A tyrosine on one of the target's strands stands out in this site, an aromatic ring among many lysines and acidic side chains. The target is a PPC domain-containing protein from Clostridia, possibly just one domain of it, and the binder is a nanobody, numbered sequentially rather than by an antibody scheme. All structures and outcomes here are computed, so even the plausible ones remain unmeasured predictions.

Target sequence: MLKEYEVKNVYMGRLPYGADLIEELTEIVKEKKIKAGKVTVIGAVKQGVISFYDQEEQEYYDEIFDEKLEIANCTGNISLKDAKPMIHAHISFGNEKGEMFGGHLSSGTIIFAGEYIIEEFAGEPFKRGLDKVTGLTLWE

Starting nanobody, the first baseline: QVQLQESGGGLVQPGGSLRLSCAASGSVSGILSMGWYRQPPGKQREWVATIFKAGITLYADSVKGRFAISRDNAKNTVYLQMNDLKPEDTAVYYCNADKGLDESWGQGTQVTVSS

A model of the two together, with the target as the first chain:
Amino acid sequence: MLKEYEVKNVYMGRLPYGADLIEELTEIVKEKKIKAGKVTVIGAVKQGVISFYDQEEQEYYDEIFDEKLEIANCTGNISLKDAKPMIHAHISFGNEKGEMFGGHLSSGTIIFAGEYIIEEFAGEPFKRGLDKVTGLTLWE
Amino acid sequence: QVQLQESGGGLVQPGGSLRLSCAASGSVSGILSMGWYRQPPGKQREWVATIFKAGITLYADSVKGRFAISRDNAKNTVYLQMNDLKPEDTAVYYCNADKGLDESWGQGTQVTVSS
């Protein structure tokens, strides 16, 4: 299924020092009542956490980087599950040696300095539901 | 697998209070957020509240200011304090735990608000 959107409002701002990246973004999206859109973030973190989905076990596993890292890229979409706003985002971190690590953005990524852009889309949002083949909540 | 056990439902008069509990067990280390959903009679399940691992809480507009979600990390348990209950709050309340795009559900607990 394909949905066509027009861009509505565009929000740019700074994330608070020490905030959890995905949790803070989700709070902003809920407060602004954004139901469909795109999120991008750059900056630096005090600690990074990514998740990886094991396609055979159908389970997520976390990787914790207890170190200071650059946010080289963080991109995600905004949709709904039972009227709850959900951000699905992936993140790429860079360390001081220029090595890159990335995966699904989960809780535990703690902002040192973060700058975001949120593009709100006008139109009917995608809604997530359980996909029995993958075990994931995908757009229906 | 994560197992979720709800408790605390019951019958209450309008304006009253209830406190729901949800204890998580099993593969709990990967849980990123926990929350509550409800299914009113004859309607679709709807989101109520979420508490994230780092402590941020989110509420549906219909319950904001009346309900409070909290957690006890040592017990892997979340609570939903429901105050100023209205007949519209009558529903089966389900506990939910999210791991990325994967999720787990409890069996539900009935809350009935009637005079």

Y59Q, in CDR2, ranks about level with the baseline. The tyrosine only grazes the target's Lys30, and glutamine finds no lasting contact, so there seems little to lose or gain. The baseline stays.

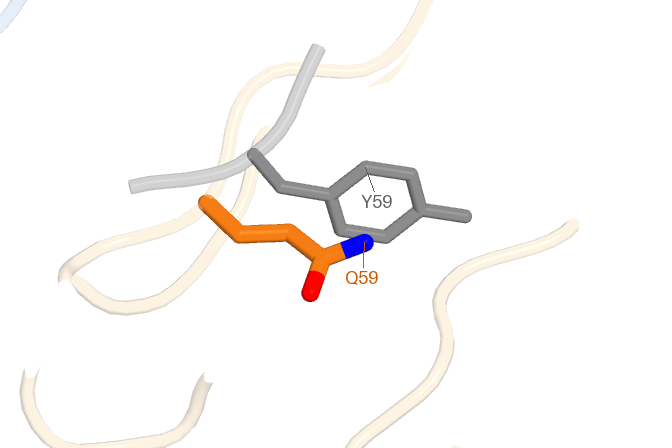
Y59Q, with the old side chain gray and the new one orange; target residues, blue in other close-ups, are too distant to appear. The close-ups each come from a single predicted structure, whose polar contacts are dashed; a bond that most other predictions lack is treated as absent in the text.

I56R with L58Y, both in CDR2, gives a poorer predicted binder and is dropped. Ile56 rests against Glu23 and Glu27 on a target helix, while Leu58 brushes Thr26 and Glu27. The variant has no reliable pose, so contacts cannot show which replacement matters.

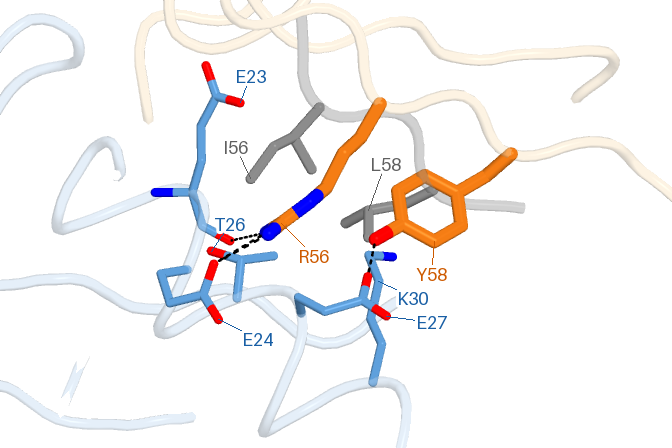
I56R and L58Y beside target Glu23, Glu24, Thr26, Glu27 and Lys30.

L58K in CDR2 with L101T in CDR3 ranks far lower, and neither is kept. In the baseline, Leu101 lies against the target's Tyr60, His88 and Leu136, and its backbone hydrogen-bonds to Tyr60 and Thr137. Smaller, polar threonine may fill that spot badly, but the pose is uncertain and Leu58 changes too.

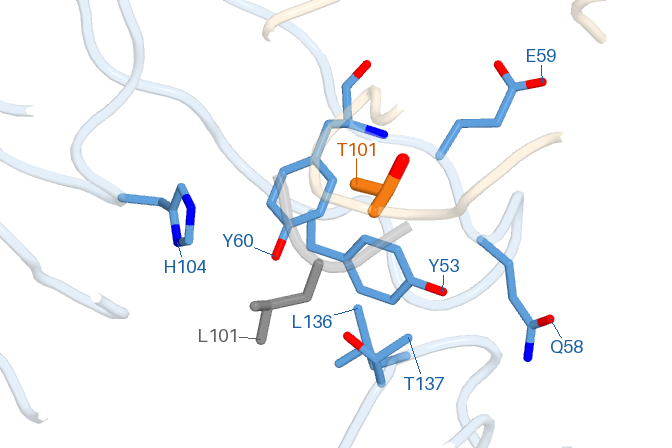
L101T laid onto the earlier design's pose, near target Tyr60, His104, Leu136 and Thr137.

D98E, in CDR3, is far superior by the score. Both aspartate and glutamate form salt bridges with the target's Lys81 and Lys84, so the extra methylene may let the same charge reach them more comfortably. The binder's Gln1 also gains a backbone hydrogen bond with target Glu59, and its Lys99 settles against Tyr60. This design becomes the baseline.

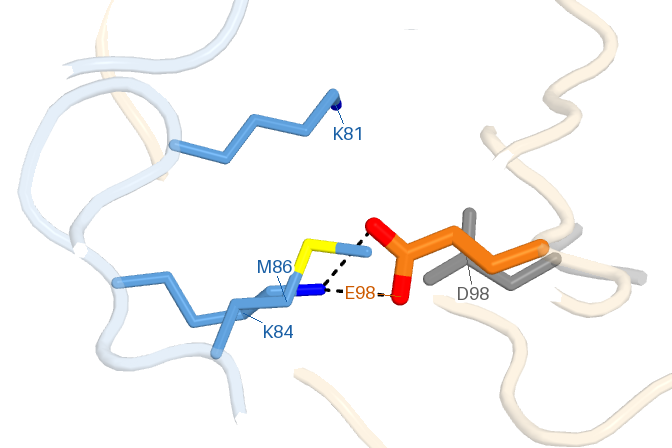
D98E with target Lys81, Lys84 and Met86.

S33F in CDR1 with L101Y makes a much poorer predicted binder and is set aside. Ser33 hardly reaches the target's Lys84, whereas Leu101 here fits against His88, His104 and Leu136. Either new ring might crowd the interface, though no dependable pose emerges to test that idea.

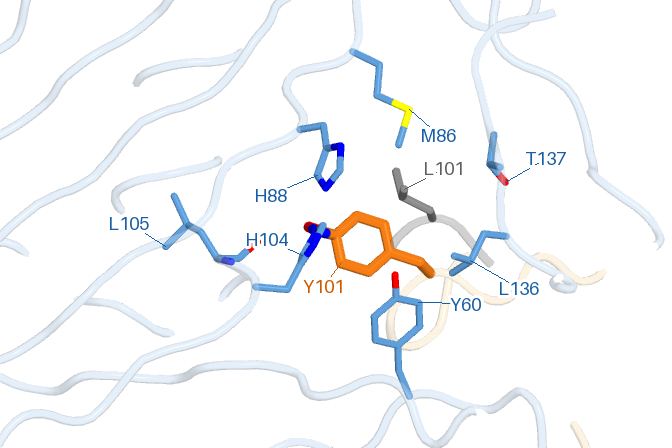
L101Y among target Tyr60, His88, His104, Leu136 and Thr137.

A54M, in CDR2, leaves the ranking essentially unchanged. Methionine keeps alanine's backbone hydrogen bond to the target's Glu23 and adds packing against Asp20 and Glu23. A nonpolar chain apparently earns little beside these acids, and Ala54 remains.

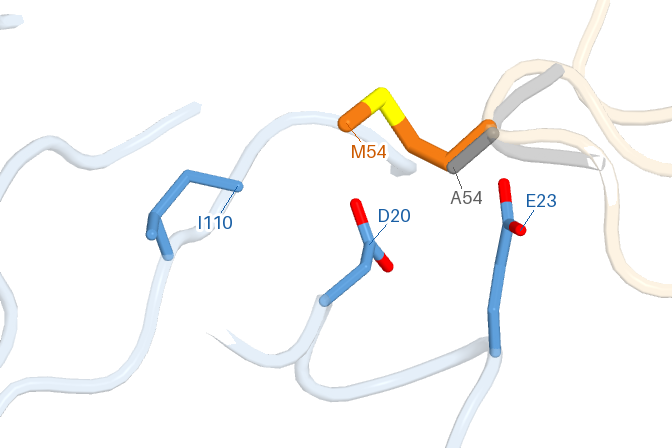
A54M near target Asp20, Glu23 and Ile110.

I56R alone is comparable by the score. Isoleucine contacts the target's Glu23; arginine retains this and forms salt bridges with Glu24 and Glu27. The cost of taking water from these charges may offset the gain, as may contacts lost by the binder's Thr50 and Thr57. The baseline holds, and the result casts suspicion on L58Y in the earlier pair, although that had a different background.

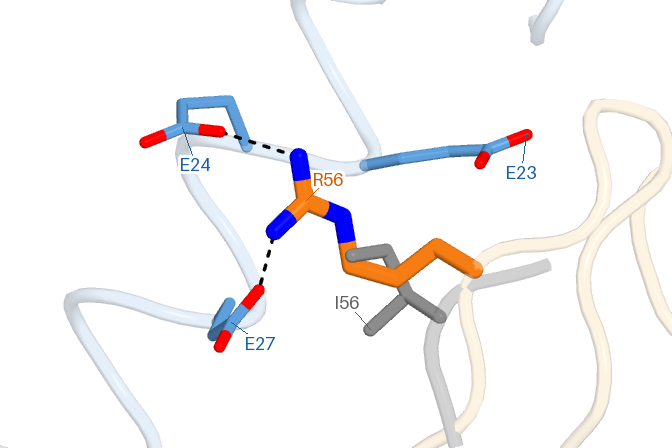
I56R facing target Glu23, Glu24 and Glu27.

I56V with D102A, in CDR2 and CDR3, ranks higher. Valine still leans on the target's Glu23, and backbone hydrogen bonds to that residue appear from Val56 and Gly55. Alanine keeps aspartate's contact with Tyr60 while shedding a negative charge, and the binder's Lys99 gains a salt bridge with Glu59. Either replacement could be responsible, and both enter the baseline.

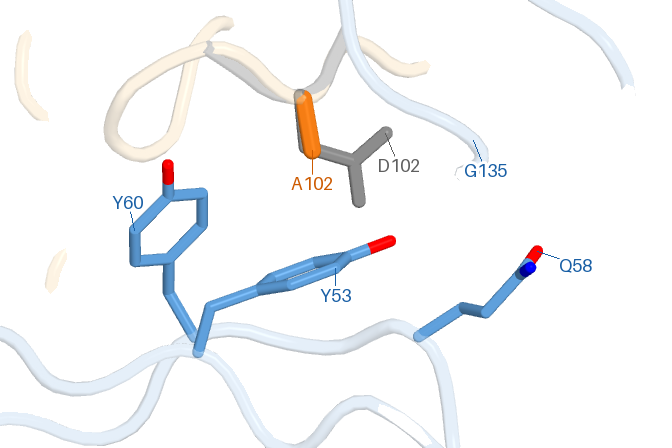
D102A with target Tyr53, Gln58, Tyr60 and Gly135.

F52H with V56K, both in CDR2, is far inferior by the score and is discarded. Histidine touches the target's Glu23 and Thr26 as phenylalanine does. Lysine adds salt bridges with Glu24 and Glu27, but the backbone bonds from positions 55 and 56 to Glu23 disappear. Since arginine at 56 was tolerated, the more polar ring at 52 is a plausible cause, though it is not isolated.

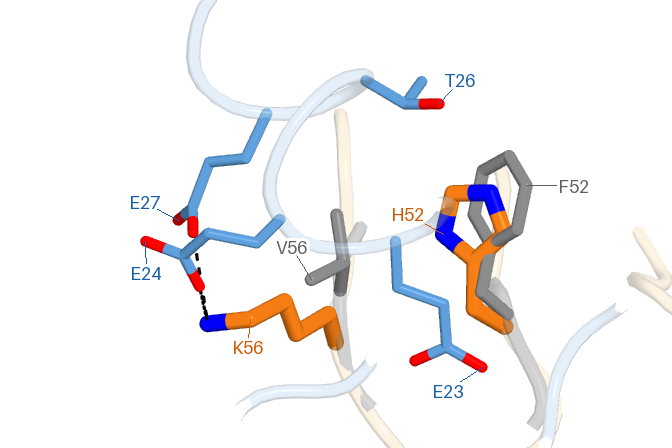
F52H and V56K against target Glu23, Glu24, Thr26 and Glu27.

L32D, in CDR1, yields a better predicted binder. Leucine simply rests on the target's Ser107, whereas aspartate contacts Ser106 and hydrogen-bonds to the Ser107 backbone. A short hydrogen-bond acceptor seems to suit this polar loop. Contacts also shift elsewhere, with the binder's Trp47 gaining a backbone bond to Asp82 and its Gln1 and Ser27 releasing Glu59. Asp32 is carried forward.

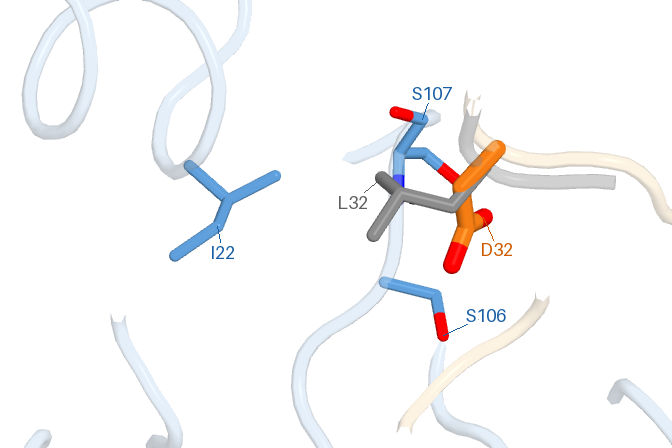
L32D beside target Ile22, Ser106 and Ser107.

With G100S, in CDR3, the design ranks neither higher nor lower. Glycine only skims the target's Tyr60, Met86 and His104, while serine makes firmer contact with Tyr60. There appears to be room for it but little reward, so Gly100 stays.

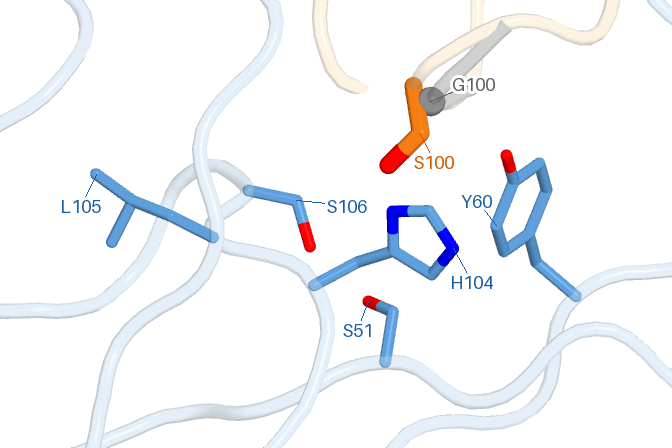
G100S near target Ser51, Tyr60 and His104.

D32T with E103T, in CDR1 and CDR3, ranks much lower and is not adopted. Thr32 touches the target's Ser107 without aspartate's bond to its backbone. Thr103 trades glutamate's salt bridge with Lys81 for a hydrogen bond and leaves Thr137. In the binder's framework, Tyr37 loses Lys81 and Arg45 loses Asp82. Removing either carboxylate could contribute.

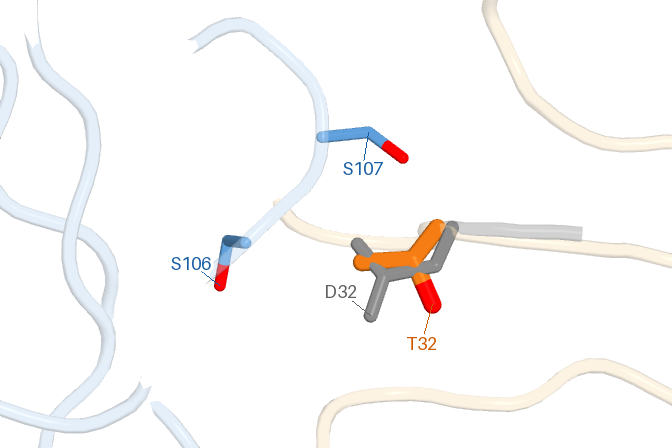
D32T next to target Ser106 and Ser107.

L101G is inferior by the score, so leucine is retained. Glycine preserves the backbone hydrogen bonds to the target's Tyr60 and Thr137 but gives up the packing on His88 and Leu136. This suggests that the side chain matters in itself, by filling space and perhaps steadying CDR3.

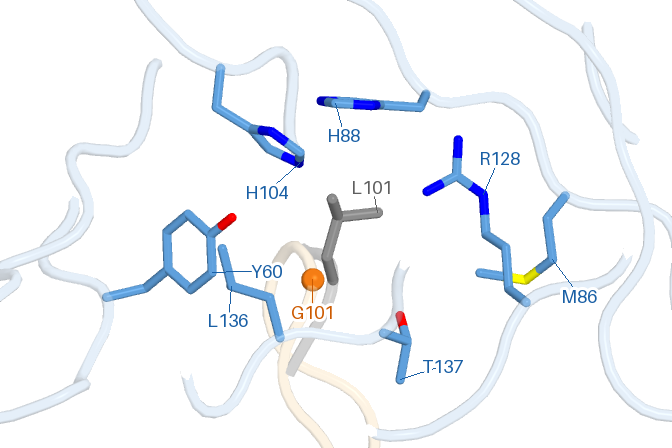
L101G among target Tyr60, His88, Leu136 and Thr137.

E98W produces a far poorer predicted binder, and the baseline stands. Tryptophan lies against the target's Lys81, Met86 and Thr137 but cannot replace glutamate's salt bridges with Lys81 and Lys84. The binder's Tyr37 also loses Lys81. Bulk seems no substitute for negative charge between these lysines.

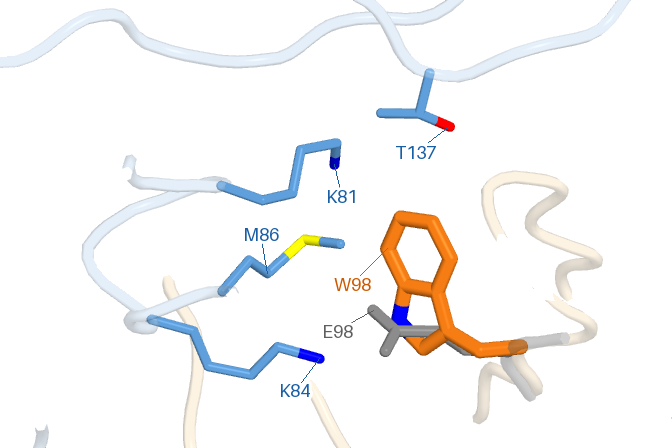
E98W with target Lys81, Lys84, Met86 and Thr137.

G100A ranks about the same as the baseline and is not kept. The methyl group meets the target's Tyr60 and His104, which glycine scarcely reaches, while the binder's Asp32 loses its bond to Ser107. As with serine, a small side chain fits without evident benefit.

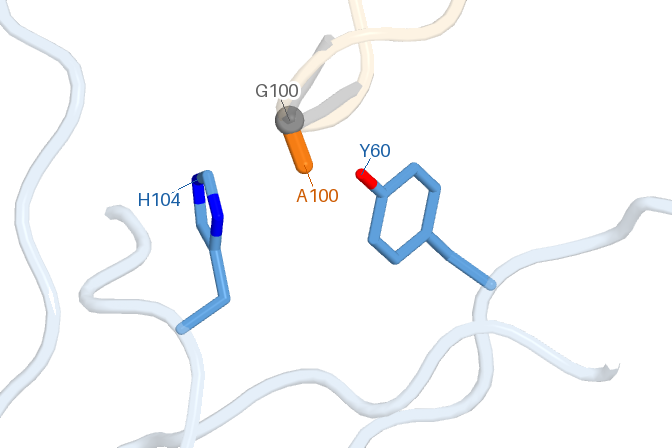
G100A beside target Tyr60 and His104.

The best design carries L32D, I56V, D98E and D102A. It is a far better predicted binder than the start, and its interface is modelled with confidence.

Final sequence: QVQLQESGGGLVQPGGSLRLSCAASGSVSGIDSMGWYRQPPGKQREWVATIFKAGVTLYADSVKGRFAISRDNAKNTVYLQMNDLKPEDTAVYYCNAEKGLAESWGQGTQVTVSS

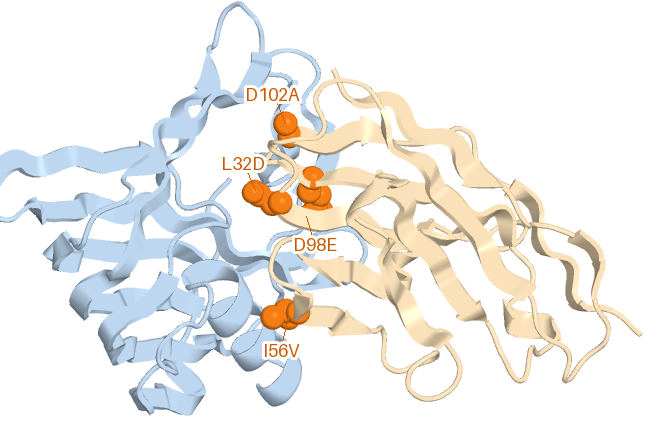
The final complex, with the target pale blue, the binder pale orange and the side chains that differ from the start as orange spheres.

The predictions favor an acid at binder position 98 for the target's Lys81 and Lys84, with glutamate well ahead of aspartate. They also favor leucine at 101, packed on His88 and Leu136 with its backbone bonded to Tyr60 and Thr137, and aspartate at 32 for the Ser107 backbone. On evidence from paired replacements only, they support keeping Phe52 against Glu23 and Thr26, Leu58 along the same helix and Glu103 at Lys81, together with compact Val56 and Ala102. The binder's Tyr37, Arg45, Trp47 and Asp61, never varied, hold the target's Lys30, Lys33 and the stretch from Lys81 to Pro85.

The changes to avoid are tryptophan at 98 and glycine at 101 and, less certainly, threonine or tyrosine at 101 and bulk at 33. Extra packing at 54 or 100, glutamine at 59 and added positive charge at 56 bring no predicted gain.